# Substitutions in a nanobody designed against an archaeal reductase

The target is 2,5-diamino-6-ribosylamino-4(3H)-pyrimidinone 5'-phosphate reductase from Euryarchaeota, possibly one domain of it: MLPDVILHTAMSVDGRITNFPADLGLYYGLAAQWNPDAILFGSETVLAAVRENPALEVPPEHEELFTPPPGTKEDPRPLLVIADSRGRVRCWDAIRKWPYMRDVLACCSAATPADYLGYLKERRIGTIVAGDDRIDMRAALEALNRQYGVKVLRVDSGGTLNSVLLHAGVVTEVSVLIHPVIAGGKADPTMSDPLKAGIMDLQVPLLLQSAEVVGDGIVWARYRVQGRKEA

The starting binder is a nanobody (VHH) of 121 residues: QVQLVESGGGSVQAGGSLRLSCAASGVSDSPYFMGWFRQAPGKQREFVAAIFWVGSNTYYADSVKGRFTITRDNAKNTMYLQMDSLKPEDTAVYYCNAMIITRPLIPDNYWGQGTQVTVSS

The predicted pose of the binder on its target:
């Protein structure tokens, strides 16, 4: 069974996800309302954060006390899941100690380097391996539901992973925070970047569920994805 | 900029109650996640309870489930910990924690100075 999958994105009026001052307080505050069982990140999002703060690859002193026991079904905190088929994310020791989540997981493919899988195993990081050259995101999501009881998953990623999920037909809802700014610029990223994902053509029909003004001139629009389910 | 001020600590006999408060200031929006941690003498700091600032999700360490209740007042940016049926094992310095996520996976993590809770037999 597939979990519900929510894409949640802050964007400009012209559809850019960078190059404007996003209201991150509103973004994350609204994101918490889904009460997700897991939050899925793409590896590029994590690597960008490490480039801005290399201390993320140095674990905080005495932080191991903040990691709750894994696997308790009475712990309602979300899992933090990172999709990393190339095996590039190395900040696991730091992020596993964050108190707002109950555990961290990696999603990888059969092509993920064996030394990276060994690195994860040594740290006892739970790993889902699905697909051959690239992660089979449908299989990975089904494994998250079956093995970890994930029913609601929120995606916090850029356009590449969003396009892979949309193309696979696994997305339930698209949530956008449209900021009152034109952020245009050369090659600025958008919430869906199918060409970077190797997808030649992507068109996904949506049904509006709600639209409201939130904050100063920000429109929060929520759409259900048509044609998702049971595929 | 962000400051966390704990209050409500003190001494109480076993079976008694205390209520801790943590007021957050210097935050333009509400924190995303706030929690209580404690450190007994000679021990490492351990998780006690936490709350998401939006929604109703609360988390409790097994050792305090059913005895402690975490709540929030969003208008005052204040988190509370009601501690009932206190045991000598609950004796520790209690620290307020706030996590504010301003960028993906770059948490701003803030700690209070701590408030002493002493439970005598």
């Amino acid at each position: 069974m597939l979990p519900d999958v929510i894409l949640h994105t802050a964007m400009s009026v012209d559809g850019r996800i960078t190059n404007f001052p996003a209201d991150l307080g509103l973004y994350y505050g609204l994101a918490a309302q889904w009460n997700p069982d897991a939050i899925l990140f793409g590896s590029e999002t994590v690597l960008a954060a490490v480039r801005e703060n290399p201390a993320l690859e140095v674990p905080p002193e005495h932080e191991e006390l903040f990691t709750p026991p894994p696997g308790t079904k009475e712990d309602p905190r979300p899992l933090l899941v990172i999709a990393d088929s190339r095996g590039r994310v190395r900040c696991w020791d730091a992020i596993r100690k964050w108190p707002y989540m109950r555990d961290v997981l990696a999603c990888c493919s059969a092509a993920t380097p064996a030394d990276y899988l060994g690195y994860l195993k040594e740290r006892r990081i739970g790993t889902i391996v699905a697909g051959d050259d690239r992660i089979d995101m449908r299989a990975a999501l089904e494994a998250l539901n079956r093995q970890y009881g994930v029913k609601v998953l929120r995606v916090d990623s850029g356009g590449t992973l969003n396009s892979v999920l949309l193309h696979a037909g696994v997305v339930t809802e698209v949530s956008v925070l449209i900021h009152p700014v034109i952020a245009g610029g050369k090659a600025d990223p958008t919430m869906s970047d199918p060409l970077k994902a190797g997808i030649m053509d992507l068109q996904v029909p949506l049904l509006l569920q709600s639209a409201e003004v939130v904050g100063d001139g920000i429109v929060w629009a929520r759409y259900r994805v048509q044609g998702r389910k049971e595929a | 900029q962000v400051q966390l001020v704990e209050s409500g600590g003190g001494s109480v006999q076993a079976g008694g109650s205390l209520r801790l408060s943590c007021a957050a200031s210097g935050v333009s929006d509400s924190p995303y996640f706030m929690g209580w941690f404690r450190q007994a003498p000679g021990k490492q700091r351990e998780f006690v309870a936490a709350i998401f600032w939006v929604g109703s999700n609360t988390y409790y360490a097994d050792s305090v489930k059913g005895r402690f209740t975490i709540t929030r007042d969003n208008a005052k940016n204040t988190m509370y910990l009601q501690m009932d049926s206190l045991k000598p094992e609950d004796t520790a310095v209690y620290y307020c924690n706030a996590m504010i996520i301003t960028r993906p996976l770059i948490p701003d993590n803030y700690w209070g100075q701590g408030t002493q809770v002493t439970v005598s037999s």

The site on the target comprises helix residues L24, G25, L26, Y28, G29, A32, Q33, T45, A49 and E52, strand residue F41, and loop residues including N35, E74, P76, R77, W98, P99 and Y100. Numbering is sequential along each chain and follows no antibody scheme. All structures and binding effects are computed, not measured. Each round modifies the best design so far, called the parent sequence, and is compared with it.

Round 1. I101W, in CDR3, leaves predicted affinity about the same. The model cannot place the starting nanobody reliably on the target, and exchanging isoleucine for a large aromatic ring does not change that. The starting design remains the parent sequence.

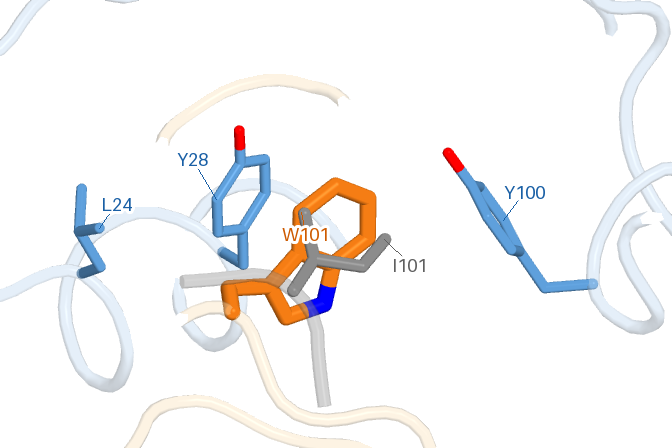
I101W is shown with target L24, Y28 and Y100, with the old side chain gray, the new one orange and target residues blue. In every panel, a dashed line is a polar contact in that particular model; the description keeps to bonds found in a majority of the models.

Round 2. With F33L+F52Y+M99E, one substitution in each CDR, predicted affinity rises sharply. A defined binding mode appears, in which binder L33 and E99 lie against target Y100 while binder Y52 rests on target Y28 and A32. Leucine and the methylene groups of glutamate can both cover an aromatic ring, which may explain the fit, although no single substitution can be credited. This variant becomes the parent sequence.

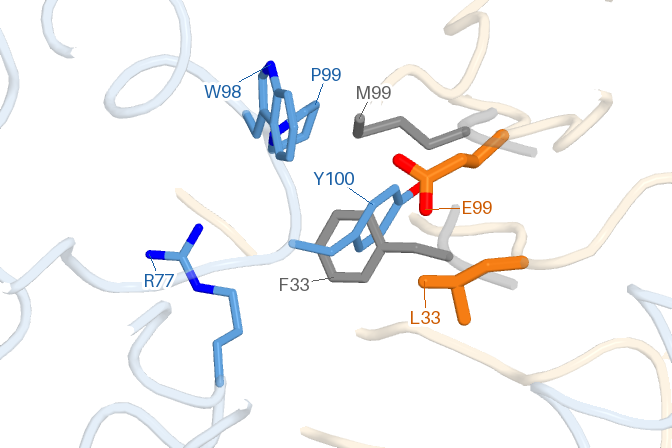
M99E and F33L are shown with target R77, W98, P99 and Y100.

Round 3. G35S+P104V makes the nanobody far less likely to bind, by the model. In the parent sequence, the backbone of binder G35 (CDR1) hydrogen-bonds to target Y100, and binder P104 (CDR3) grazes target Y28. The variant has no reliable placement. Serine may crowd the tyrosine, or losing proline may loosen CDR3. Neither is kept.

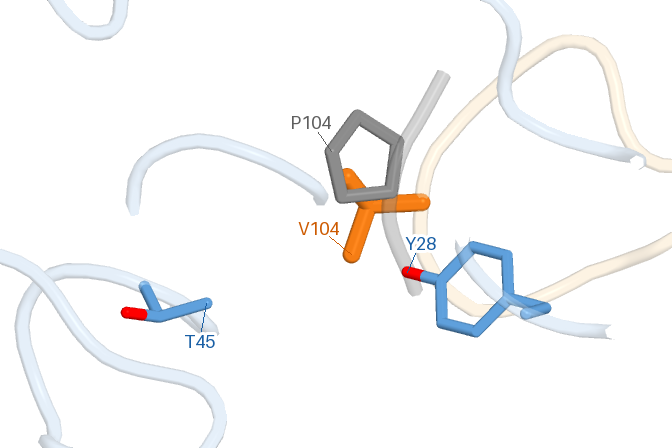
P104V is shown with target Y28 and T45.

Round 4. T102R+R103S, in CDR3, is expected to help. Binder position 102 only brushes target L24, whether it is threonine or arginine. At binder position 103, a salt bridge to target E52 gives way to faint serine contacts with target L24 and E52. The contacts do not explain the gain, but they show that this salt bridge is dispensable. Both substitutions enter the parent sequence.

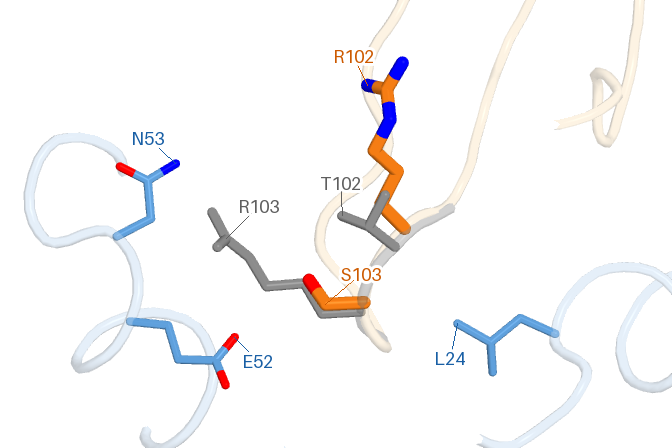
R103S and T102R are shown with target L24, E52 and N53.

Round 5. Predicted affinity falls with L33N+N109F. Polar asparagine at binder position 33 retains little of leucine's contact with target Y100, while binder F109 (CDR3) lies against target P99 as asparagine did. Binder P31 gains target G25 and binder E99 gains packing and a hydrogen bond with target W98, but binder Y32 leaves target Y28. Poorer nonpolar cover of target Y100 is a plausible cause. The parent sequence is retained.

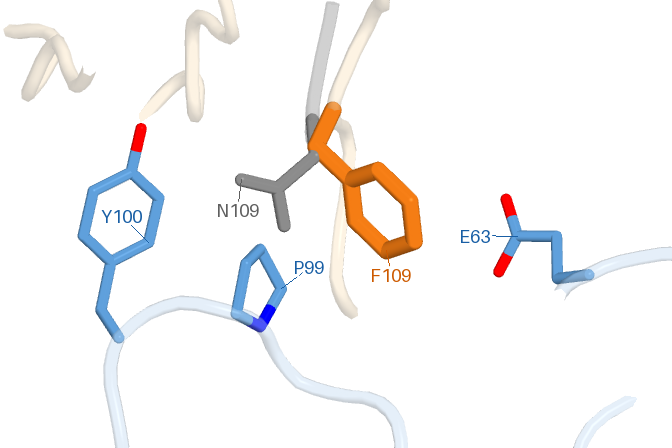
N109F is shown with target E63, P99 and Y100.

Round 6. L33F+V54N+Y59S is expected to hurt substantially. Binder F33 still contacts target Y100, and binder position 54 (CDR2) goes from no stable contact to a marginal one with target G29. The clearest change is at binder position 59, also in CDR2, where tyrosine packed against and hydrogen-bonded to target N35. The much shorter serine only skims target P76, so lost reach may contribute. The variant is discarded.

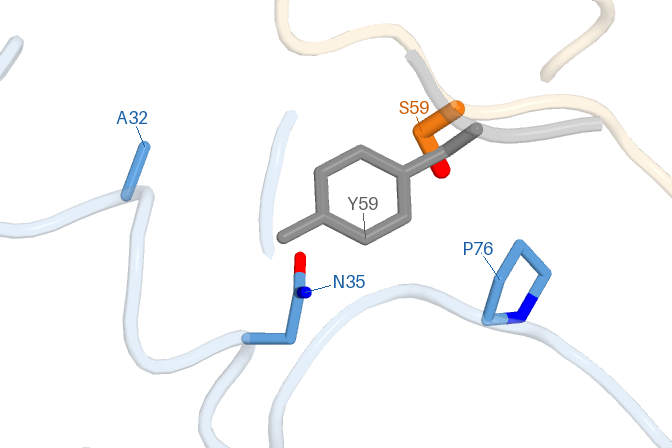
Y59S is shown with target A32, N35 and P76.

Round 7. L33A+I101V brings a steep fall in predicted affinity. Alanine at binder position 33 hardly reaches target Y100, whereas binder V101 keeps isoleucine's contact with target Y28 and adds target L24. Binder L105 also loses target V46 and W98. As in round 5, reduced cover of target Y100 accompanies the decline, though neither round isolates position 33. The parent sequence stands.

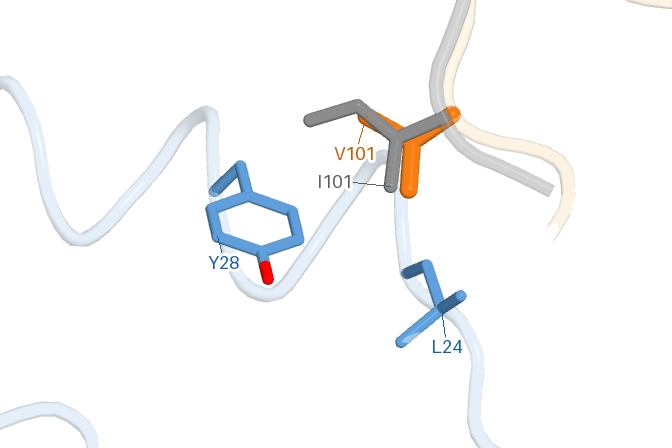
I101V is shown with target L24 and Y28.

Round 8. G35L makes binding less likely, by the model. The nanobody adopts a different pose, in which binder L35 has no stable target contact and the backbone hydrogen bond to target Y100 is gone. The original arrangement probably depends on the space that glycine leaves for the tyrosine. Glycine is retained.

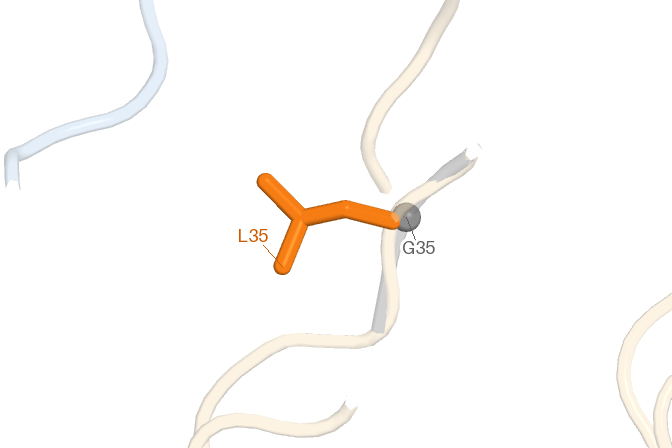
G35L is shown with the old binder laid onto the new pose and no target residue close enough to be drawn.

Round 9. Predicted affinity drops steeply with Y52K+V54L+Y59I, all in CDR2. Binder Y52 had rested on target A32 and binder Y59 had engaged target N35, while binder V54 had no consistent partner. The model now finds no dependable binding mode. Replacing both rings with a flexible cation and a branched aliphatic group may remove too much flat contact surface. None of these is carried forward.

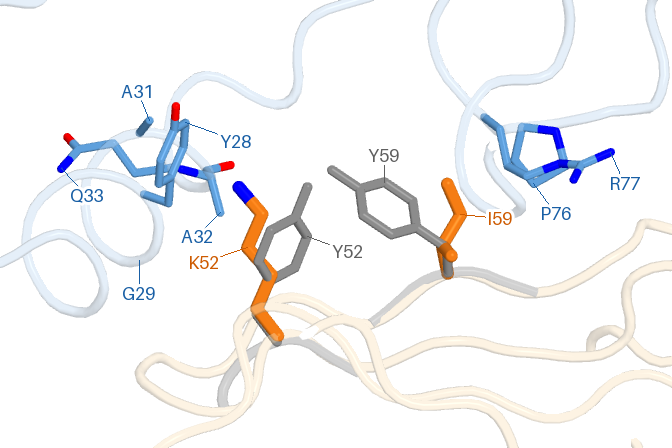
Y59I and Y52K are shown on the earlier design's pose, with target residues including Y28, A32, Q33 and P76.

Round 10. E99T+L105G, in CDR3, is expected to hurt. The shorter threonine at binder position 99 keeps only a trace of glutamate's contact with target Y100. Binder L105 had covered a largely nonpolar patch of target F41, T45, V46, A49 and W98, of which glycine merely grazes T45 and A49. Either loss could matter, and new contacts from binder Y52 to target Y28 and from binder V54 to target G25 and L26 do not compensate. The parent sequence is unchanged.

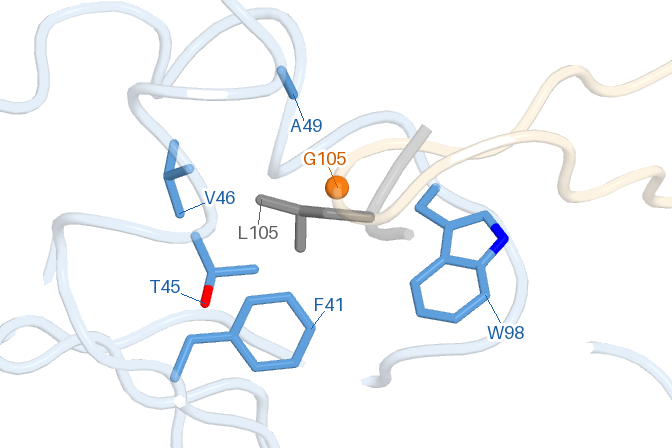
L105G is shown with target F41, T45, V46, A49 and W98.

Round 11. With V54L+N97L+S103F the nanobody is much less likely to bind, by the model. Binder N97 (CDR3) had held target Y100 through packing and both backbone and side-chain hydrogen bonds. Leucine, which cannot form the side-chain bond, lies instead against target L65 and F66 in a shifted pose. Binder L54 reaches target L26, and binder F103 meets target E52, N53 and L56. Binder E99 gains a hydrogen bond to target Y100, but binder G35 loses its own, and framework F37 leaves target P99 and Y100. The new nonpolar contacts apparently cannot replace the arrangement around that tyrosine, and the variant is dropped.

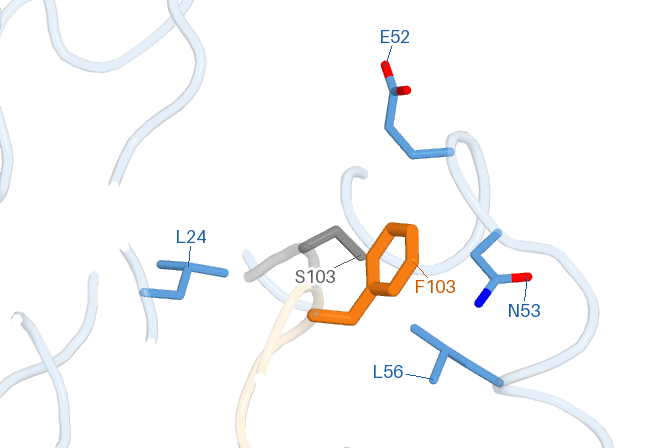
S103F is shown with target L24, E52, N53 and L56.

Round 12. Y32V, in CDR1, raises predicted affinity sharply. Valine contacts target Y28 as tyrosine did. Binder Y52 now also reaches target Y28 and binder V54 settles against target G25 and L26, while binder L105 leaves target A49. The smaller side chain may let CDR2 sit closer to this helix, although the same CDR2 contacts appeared in round 10 without a net benefit. Y32V joins the parent sequence.

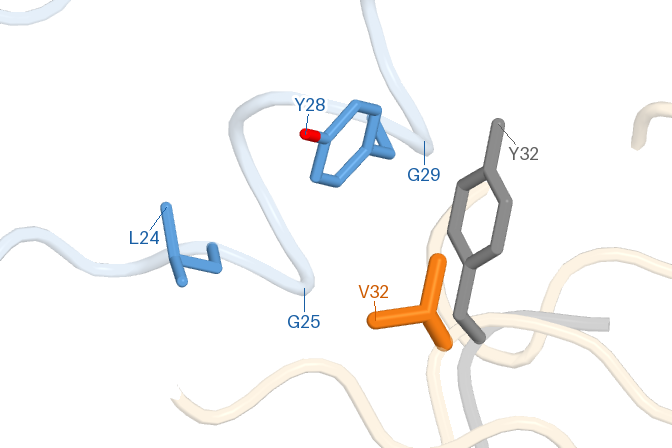
Y32V is shown with target L24, G25, Y28 and G29.

Round 13. I101V alone has no clear effect on predicted affinity. The shorter side chain keeps target Y28 but loses target L24, and binder Y59 loses target P76. This tolerance points toward L33A as the cause of the decline in round 7, although the parent sequence differed then. Isoleucine stays.

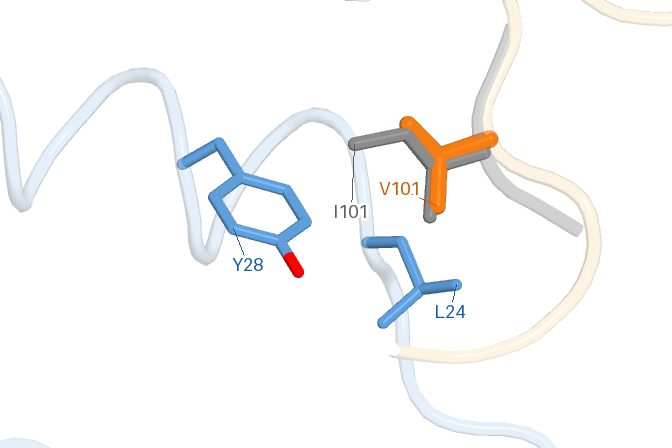
I101V is shown with target L24 and Y28.

Round 14. L105G is expected to make little difference. Leucine's packing against target F41 and T45 is reduced to light contacts with these and with target Y28 and W98. The patch therefore seems to contribute little here. E99T becomes the likelier cause in round 10, though leucine covered more of the patch in that parent sequence. The substitution is not adopted.

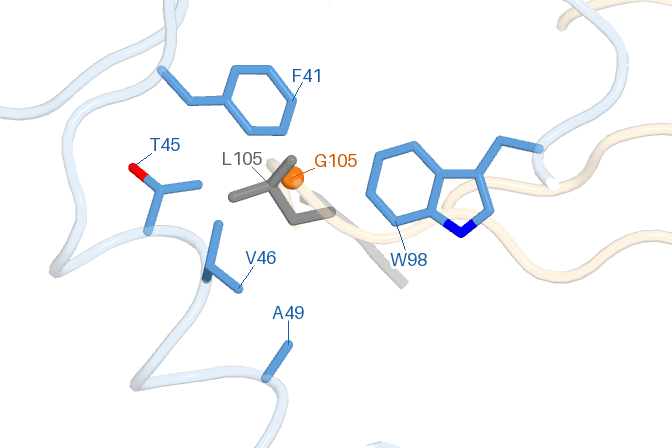
L105G is shown with target F41, T45, V46, A49 and W98.

Round 15. G35T is expected to hurt severely. The parent sequence has a backbone hydrogen bond from binder G35 to target Y100, whereas the variant cannot be placed with confidence. Together with the serine and leucine variants, this suggests that the pose leaves no room for a side chain here, polar or nonpolar. Glycine is again retained.

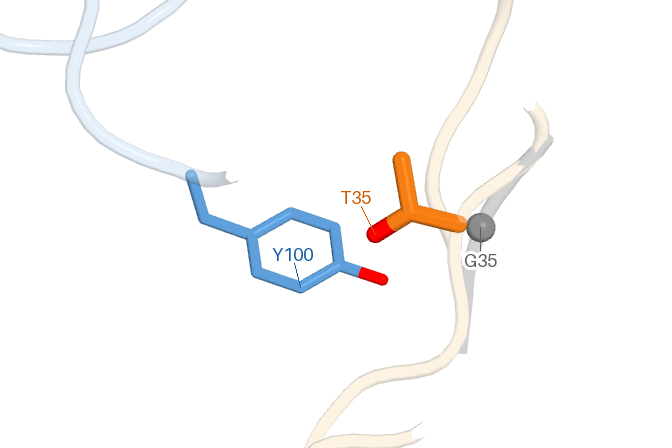
G35T is shown on the earlier design's pose with target Y100.

Round 16. Predicted affinity holds roughly steady with N57V+I101V. Valine at binder position 57 (CDR2) keeps asparagine's contact with target A32 and adds target Q33, while binder V101 meets target L24 and Y28 as isoleucine did. Both positions appear to accept a small branched side chain. The parent sequence stays.

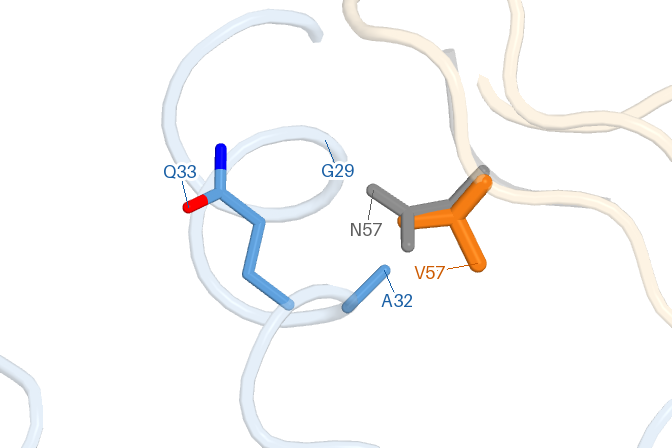
N57V is shown with target G29, A32 and Q33.

Round 17. Y52H+I106H leaves the nanobody about as likely to bind, by the model. The smaller ring at binder position 52 keeps target A32 but loses target Y28 and G29. Binder I106 (CDR3) lay against target A49, and histidine adds a hydrogen bond to that residue's backbone and contacts with target E52 and N53. Binder N57 gains a hydrogen bond to the backbone of target A32, and binder L105 regains target A49. Gains and losses may cancel, and neither substitution is kept.

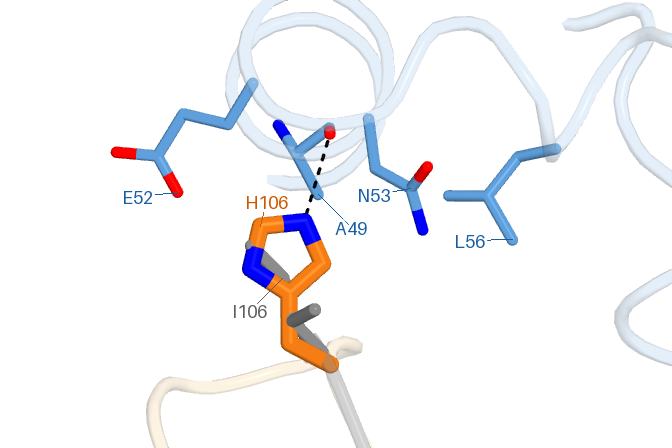
I106H is shown with target A49, E52, N53 and L56.

The best design overall comes from round 12 and carries Y32V+F33L+F52Y+M99E+T102R+R103S. It has a confidently modelled interface and a far higher predicted affinity than the start.

Its sequence is: QVQLVESGGGSVQAGGSLRLSCAASGVSDSPVLMGWFRQAPGKQREFVAAIYWVGSNTYYADSVKGRFTITRDNAKNTMYLQMDSLKPEDTAVYYCNAEIIRSPLIPDNYWGQGTQVTVSS

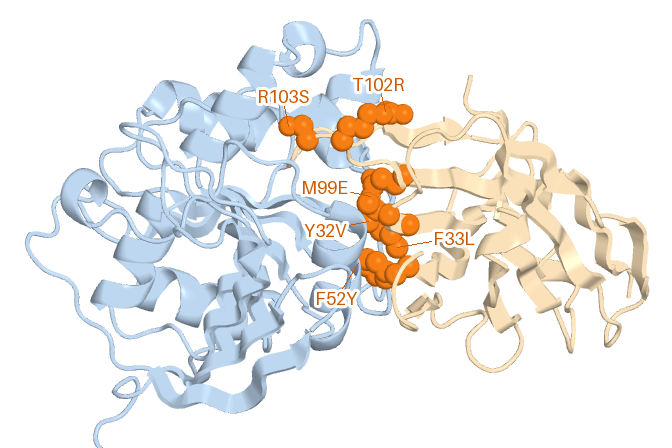
The whole final complex is shown with the target pale blue, the binder pale orange and side chains that differ from the start as orange spheres.

The predictions favor a binder that encloses target Y100. Binder G35 supplies space and a backbone hydrogen bond, N97 supplies further hydrogen bonds, and L33, F37, F47, A50 and E99 pack around the ring. Binder F37, N109 and W111 cover the neighboring target P99. Glycine at binder position 35 is the best-supported requirement. Leucine at 33, asparagine at 97 and glutamate at 99 also appear preferred, though they were changed only in combination.

Along the target helix from L24 to A32, the predictions favor compact valine over tyrosine at binder position 32, a ring at 52 and a branched aliphatic residue at 101. Binder Y59, which rests on target P76, appears worth keeping. Binder positions 57, 105 and 106 seem more permissive, and serine at 103, hydrogen-bonded to target E52, suffices without a salt bridge. The changes to avoid are adding a side chain at binder position 35, thinning the packing or hydrogen bonding around target Y100, and removing both CDR2 rings at 52 and 59.